The binder covered a surface of large ribosomal subunit protein bL25 where strands offered nonpolar side chains and the flanking loops exposed their backbone. It was an antibody Fv, and its heavy and light chains are numbered sequentially, as is the target, rather than by an antibody convention. All structures and binding outcomes described here were predicted by computer, and none came from an experiment.

Target sequence: MKFNAVVRTDLGKGASRRLRLTEKFPAIIYGGEAAPVAIELLHSDVINQMDKPEFYEGIILVIDGQEVAVKPQDIQRHVFKPKVEHMDFKRV

Starting design: VH: EVQLVESGGGLVQPGRSLRLSCTASGFTFDDYAMDWVRQAPGKGLEWVAEILTPADFVHTEYAESVKGRFTISRDDSKSIVYLQMNSLRTEDTALYYCTRIKVITLDGGVYRGMDVWGKGTTVTVSS VL: DIQMTQSPSSVSASVGDRVTITCRASQSVGSNVNWYQQKPGKAPKLLIYKASSLQSGVPSRFSGSGSGTDFTLTISSLQPEDFASYFCQQSLSKRPTFGGGTKVEME

Co-folded model of the target and the binder:
Amino acid sequence: MKFNAVVRTDLGKGASRRLRLTEKFPAIIYGGEAAPVAIELLHSDVINQMDKPEFYEGIILVIDGQEVAVKPQDIQRHVFKPKVEHMDFKRV
Amino acid sequence: EVQLVESGGGLVQPGRSLRLSCTASGFTFDDYAMDWVRQAPGKGLEWVAEILTPADFVHTEYAESVKGRFTISRDDSKSIVYLQMNSLRTEDTALYYCTRIKVITLDGGVYRGMDVWGKGTTVTVSS
Amino acid sequence: DIQMTQSPSSVSASVGDRVTITCRASQSVGSNVNWYQQKPGKAPKLLIYKASSLQSGVPSRFSGSGSGTDFTLTISSLQPEDFASYFCQQSLSKRPTFGGGTKVEME
């Protein structure tokens, strides 16, 4: 299970709000010895996979052609809509 | 004008606590990771801690020498980053710098640099 | 942690000299090396990121090279304002580390 991801350089509340208006959501990759990476994901790529057990067992994030094996750790959801607000991923 | 100003340093006894503050101005504070770096008298630079809060998710990292004793935090509404230093030891004596982290995406890679530094605040831990 | 071994620890040089400072990482860091300049009594200043990219406002007499484990900072023609300490830093890992520093001082 693979998803395309894009690195973010502006991490703030305003940037995150604008990102969500374009059907994307912010996430972070952490864990292991490498530095953390803030990313964005396309909501439609991810939302329909999140009810599958395989999603929580491990996924591949593709960043500029580089594959990163990760596990979802926490999901922040919108209060009223079936939307992801933020997700954190730990490197396998 | 992009600026970082540290405060809260002083002379304390071993085992005591101190809280450093770093006030940021001239940029969109919550867009950046923020770090603390220290320099003991006559010595080189030592990274201490980092905090970033993408979309209000809090992520922190600590140098092994301070993990469990120091806590980094930030108040994005006030543009302040803090370093709570507990159980201070004489080897924590240093000038403490606040730094801003620039993230650069280039040639398919992700790169980081400390592109803004404060003037530092001095912490002295002595009996 | 990744150790950064910087040499020499000090250099005596004159205005106009070419100065070369080296830094070796204990494991490969790719191009994830920065260089900083610190003048006496001042905060460090970023000179070079990604091993060889000059930070905005840095004079072209500064250059960086290397990848993997071996890195070099070169000052092609030393100026009076370049007498300072220089530090390499790896930024690949979650715990960035600095080299021990090189003091460039007037001969």
């Amino acid at each position: 299970m693979k998803f395309n991801a894009v690195v973010r350089t502006d991490l703030g509340k305003g940037a995150s709000r604008r990102l969500r208006l374009t059907e994307k959501f912010p996430a972070i990759i952490y864990g292991g010895e490498a530095a953390p990476v803030a990313i964005e994901l396309l909501h439609s790529d991810v939302i329909n996979q999140m009810d599958k057990p395989e999603f929580y067992e491990g996924i591949i994030l593709v960043i500029d052609g580089q594959e990163v094996a990760v596990k979802p750790q926490d999901i922040q959801r919108h209060v009223f809509k079936p939307k992801v607000e933020h997700m954190d991923f730990k490197r396998v | 004008e992009v600026q970082l100003v540290e405060s809260g340093g002083g002379l304390v006894q071993p085992g005591r606590s101190l809280r450093l503050s770093c006030t940021a101005s001239g940029f969109t504070f919550d867009d950046y990771a923020m770090d603390w770096v220290r320099q003991a008298p006559g010595k080189g630079l030592e990274w201490v801690a980092e905090i970033l809060t993408p979309a209000d998710f809090v992520h922190t990292e600590y140098a092994e020498s301070v993990k469990g004793r120091f806590t980094i935090s930030r108040d994005d509404s006030k543009s302040i980053v803090y370093l709570q230093m507990n159980s201070l030891r004489t080897e924590d004596t240093a000038l403490y710098y606040c730094t801003r982290i620039k993230v650069i995406t280039l040639d398919g890679g992700v790169y980081r640099g400390m592109d803004v530094w404060g003037k530092g605040t001095t912490v002295t831990v002595s009996s | 942690d990744i150790q950064m071994t910087q040499s020499p620890s000090s250099v005596s040089a004159s205005v106009g000299d070419r100065v070369t400072i080296t830094c070796r990482a204990s494991q490969s860091v790719g191009s994830n090396v920065n260089w900083y300049q610190q003048k006496p009594g001042k905060a460090p200043k970023l000179l070079i990121y990604k091993a060889s990219s000059l930070q905005s406002g840095v004079p072209s007499r500064f250059s960086g090279s290397g990848s993997g484990t071996d890195f070099t900072l070169t000052i092609s023609s030393l100026q009076p304002e370049d007498f300072a300490s220089y530090f390499c830093q790896q930024s690949l890992s979650k715990r960035p580390t600095f080299g021990g520093g090189t003091k460039v001082e007037m001969e």

At the centre, heavy L52, P54, F57 and H59 gathered around target I28. Heavy D30 and D31 held the target loop from D10 to K13, while heavy R112 and light L92 and K94 held the target loop from G32 to P36. Each mutant was compared with the parent, the best design up to that point.

Light K94V, in CDR-L3, was expected to hurt binding badly. The lysine had rested against target G32 and E33 and hydrogen-bonded to the backbone of both. Valine's short nonpolar side chain probably suited this polar edge less well, although the mutant could not be placed reliably on the target.

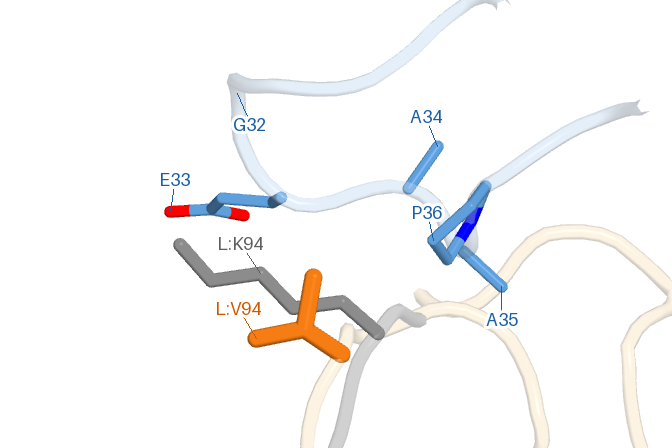
Light K94V beside target G32 to P36, with the old side chain gray, the new one orange and target residues blue. Here and below, any dashes link polar atoms that lie close in one sampled model; the description keeps to bonds found in a majority of the models.

A large predicted loss also followed heavy D30Y, in CDR-H1. Aspartate had packed against target G12 and bonded to the backbone of G12 and K13. No dependable complex emerged, but a bulky ring may have been a poor replacement for a compact hydrogen-bond acceptor.

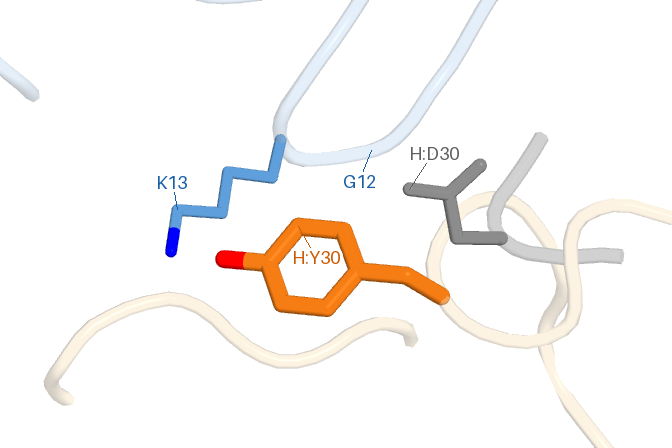
Heavy D30Y beside target G12 and K13.

Together, heavy D31T and H59S were expected to hurt severely. The aspartate had bonded to the backbone of target L11 and G12, and the CDR-H2 histidine had touched target I28, Y30 and P36. Shorter side chains might have missed these partners, but the mutant's placement was uncertain and neither substitution was tested alone.

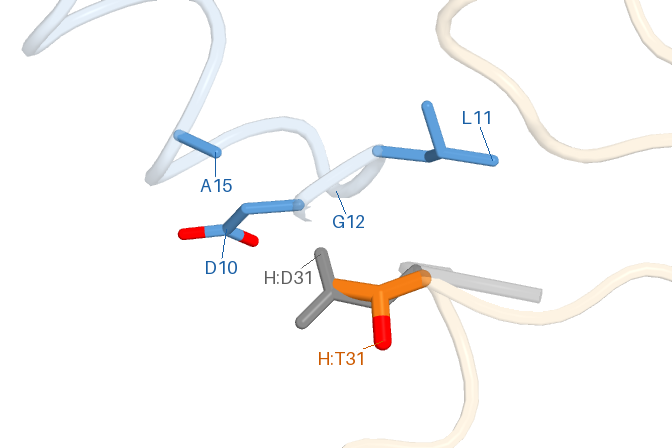
Heavy D31T with target D10, L11, G12 and A15.

Heavy V103S, in CDR-H3, fared much worse than the parent in the prediction. Valine had leaned on target T9, and serine presumably offered too little nonpolar surface to replace it. The new contacts could not be established.

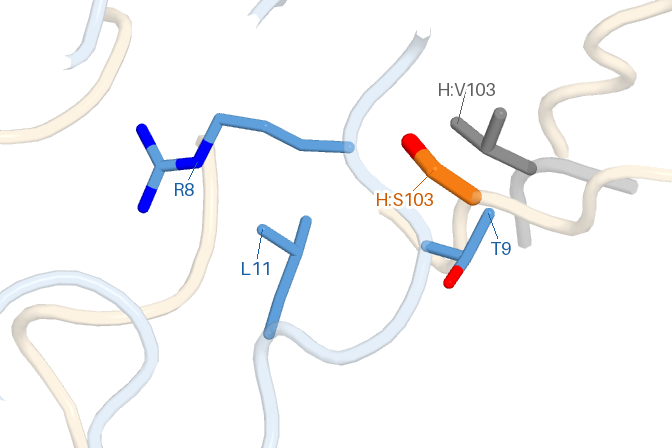
Heavy V103S near target R8, T9 and L11.

Pairing heavy V110L with light K94D was expected to hurt greatly. Heavy V110 had packed against target V7, where leucine might have fitted differently, and light D94 would have put an acid near target E33. Without a trustworthy structure, both explanations remained conjecture.

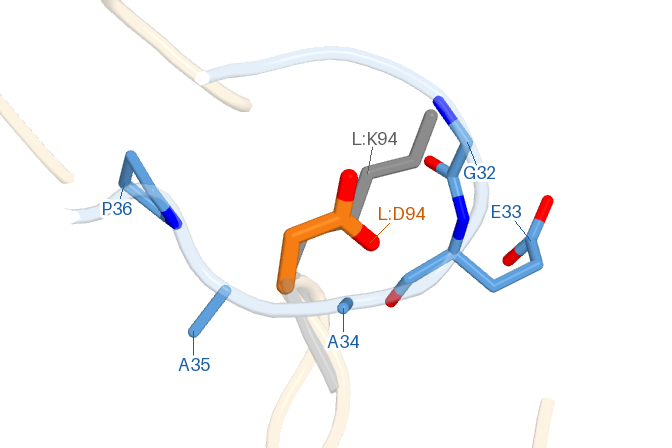
Light K94D, laid onto the parent's pose, beside target G32 to P36.

Light K94P likewise brought a steep fall in predicted binding and left the pose unresolved. Proline lacked both the side-chain amine and the backbone NH available for bonding around target G32 and E33. Loss of the long, positively charged side chain was common to all three replacements here and may have mattered most.

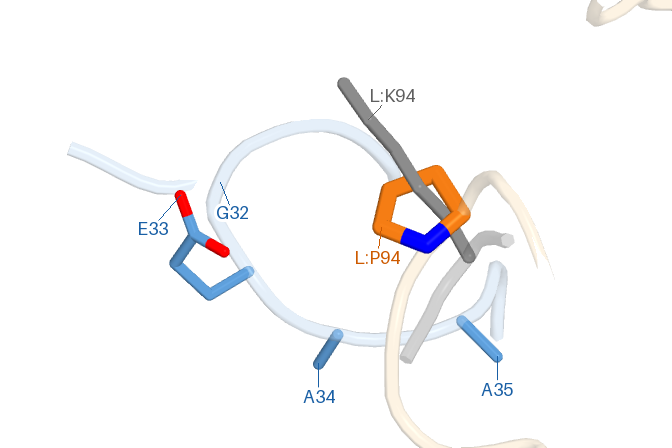
Light K94P beside target G32 to A35.

The mutant carrying heavy D31G and R112K was expected to hurt binding substantially. Glycine kept the main-chain bond to target L11 but lost the side-chain bonds to L11 and G12, along with packing against target D10. In CDR-H3, lysine still bonded to the backbone of target P36 but no longer lay against A35, and heavy F57 lost contact with target D88. These losses apparently outweighed the removal of a like charge beside target D10.

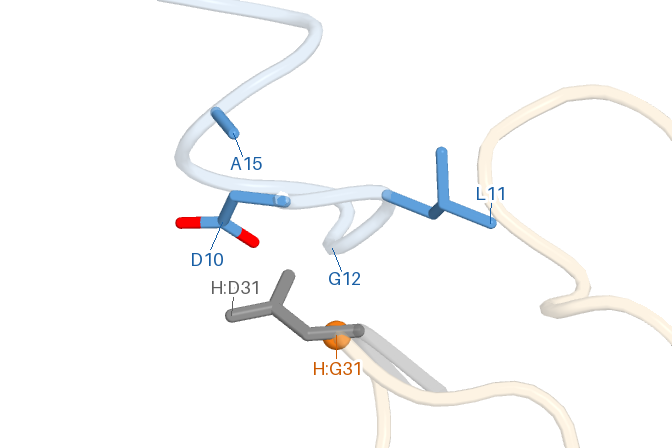
Heavy D31G with target D10, L11, G12 and A15.

Heavy R112N with light L92V carried a large predicted penalty. Both original residues had met target A35, the arginine by packing and the leucine through a main-chain hydrogen bond. Asparagine may have been too short to reach that loop, though an uncertain pose and the paired substitution prevented any firm attribution.

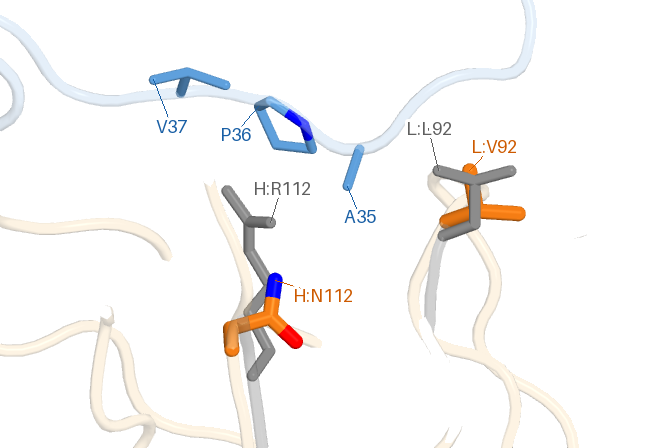
Light L92V and heavy R112N around target A35, P36 and V37.

Two isoleucines, heavy V110I and R112I, were also expected to hurt sharply. The first kept a nonpolar group where valine had met target V7, whereas the second could not reproduce arginine's side-chain bond to the target P36 backbone. That was a plausible cost, but no reliable model was available to support it.

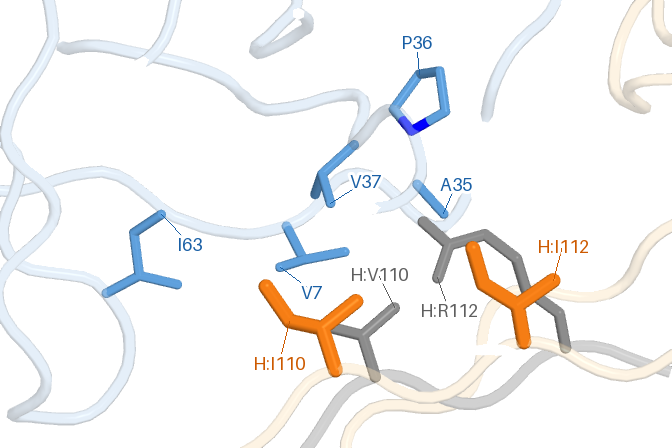
Heavy V110I and R112I among target V7, A35, P36, V37 and I63.

On its own, heavy D31V was expected to hurt a great deal. Its contacts were undetermined, but valine had no side-chain acceptor for the backbone of target L11 and G12. Taken with the threonine and glycine mutants, this suggested that aspartate was useful despite the nearby target D10.

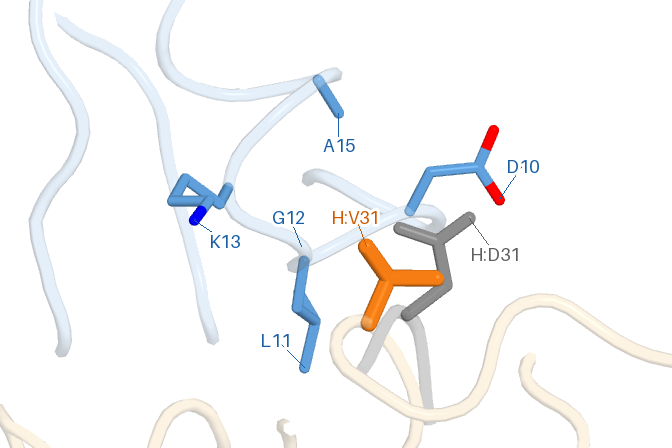
Heavy D31V, laid onto the parent's pose, near target D10 to K13 and A15.

Predicted binding dropped far below the parent's with heavy F57W and G108Q. Tryptophan retained phenylalanine's contacts with target I28, H86 and D88, exchanged Y30 for D74, and added a hydrogen bond to D88. The CDR-H3 glycine had only grazed target D64, and glutamine found no lasting partner. Heavy R112 also lost its packing against target A35. These mixed changes did not clearly explain so large a loss, and the starting design remained the parent.

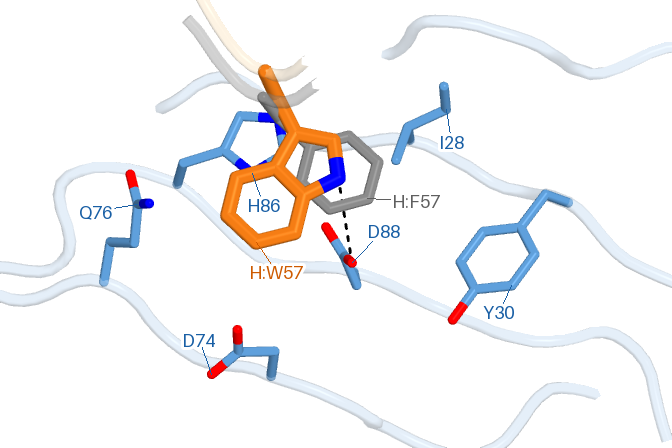
Heavy F57W among target I28, Y30, D74, Q76, H86 and D88.

Heavy P54D with T105V was expected to help, and both substitutions were carried forward. Where the CDR-H2 proline had simply touched target I28, aspartate formed a salt bridge with target R8, bonded to the G12 backbone, and both bonded to and packed against H86. Valine met target V7 as threonine had. Heavy D56 gained contact with target Q76, while heavy D31 and A55 each gave up a bond to target L11, and A55 left target P26. The new polar network was the likelier source of the gain, although no mutant isolated it.

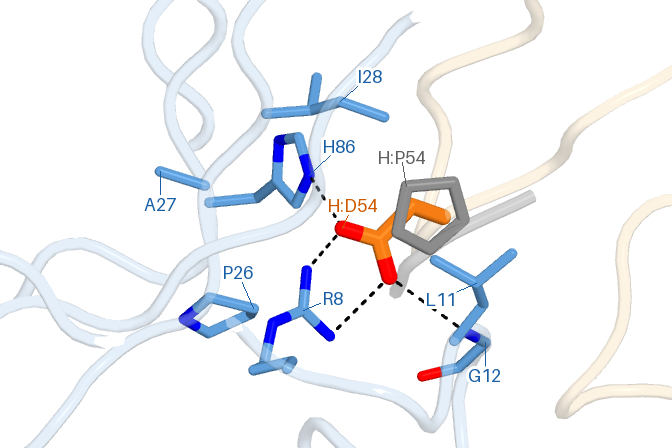
Heavy P54D with target R8, L11, G12, I28 and H86.

In the new parent, heavy D54N was expected to make little difference and was not retained. Asparagine replaced the salt bridge to target R8 with a hydrogen bond, still bonded to H86, and reached the target A27 backbone. Among several nearby shifts, heavy D56 gained a salt bridge with target K13 and heavy L52 lost packing. Hydrogen bonding may therefore have mattered more than charge at heavy position 54, unless the neighbours compensated.

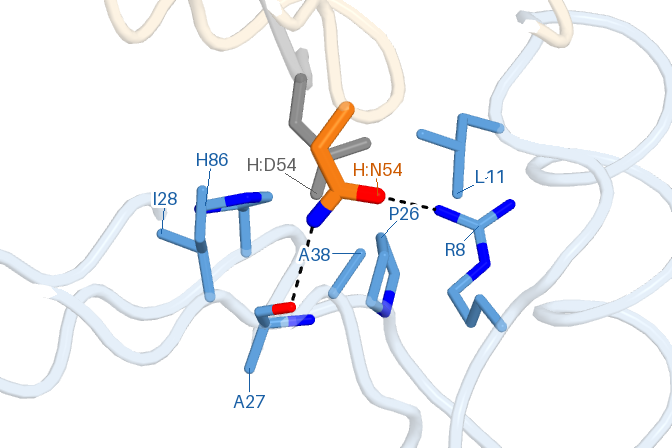
Heavy D54N with target R8, A27, I28 and H86.

Heavy D56N, also in CDR-H2, was expected to help greatly, and this mutant became the parent. Aspartate had packed against target Q76 and bonded to it through the binder's main chain. Asparagine preserved both contacts and added a side-chain hydrogen bond, while heavy L52 lost contact with target P36. An amide, able to donate as well as accept, plausibly made a better partner for glutamine.

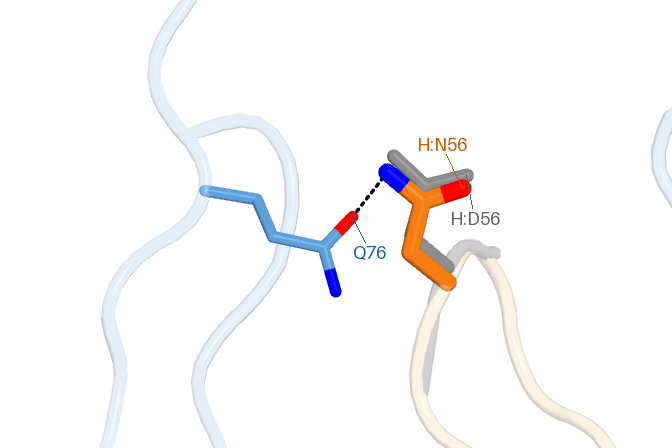
Heavy D56N beside target Q76.

Heavy N56Y was expected to hurt markedly. Tyrosine still lay against target Q76 but made neither hydrogen bond. Heavy D30 and D31 lost bonds to target K13 and G12, respectively, and heavy D54 shifted its packing from target H86 to L11. The larger ring seemed to disturb the fit well beyond its own position.

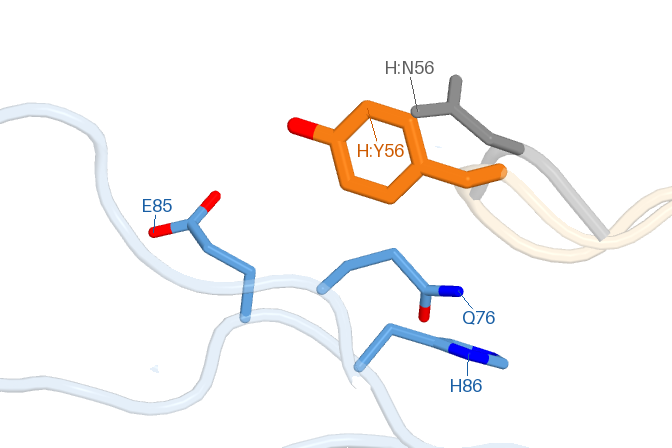
Heavy N56Y near target Q76, E85 and H86.

The best design thus carried heavy P54D, D56N and T105V. Its interface was modelled with confidence, and its predicted binding was far better than that of the start.

Final design: VH: EVQLVESGGGLVQPGRSLRLSCTASGFTFDDYAMDWVRQAPGKGLEWVAEILTDANFVHTEYAESVKGRFTISRDDSKSIVYLQMNSLRTEDTALYYCTRIKVIVLDGGVYRGMDVWGKGTTVTVSS VL: DIQMTQSPSSVSASVGDRVTITCRASQSVGSNVNWYQQKPGKAPKLLIYKASSLQSGVPSRFSGSGSGTDFTLTISSLQPEDFASYFCQQSLSKRPTFGGGTKVEME

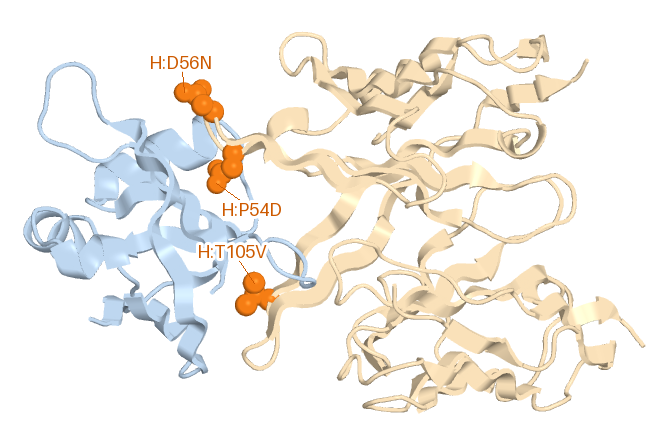
The final complex, with the target pale blue, the binder pale orange and side chains differing from the start as orange spheres.

For this target, the predictions favored compact polar side chains in CDR-H2: aspartate or asparagine at heavy 54, facing target R8 and H86, and asparagine at heavy 56, facing target Q76. Alongside them, the preferred design kept heavy L52 and F57 over target I28 and valines at heavy 103, 105 and 110 against target T9 and V7, although only position 103 among these was tested alone. At the target's loops, the predictions favored retaining the backbone-binding residues: aspartates at heavy 30 and 31, lysine at light 94 and, on the evidence of double mutants, arginine at heavy 112. They disfavored tyrosine at heavy 30 or 56, serine at heavy 103, and shorter or nonpolar replacements for the side chains that held the target's exposed backbone.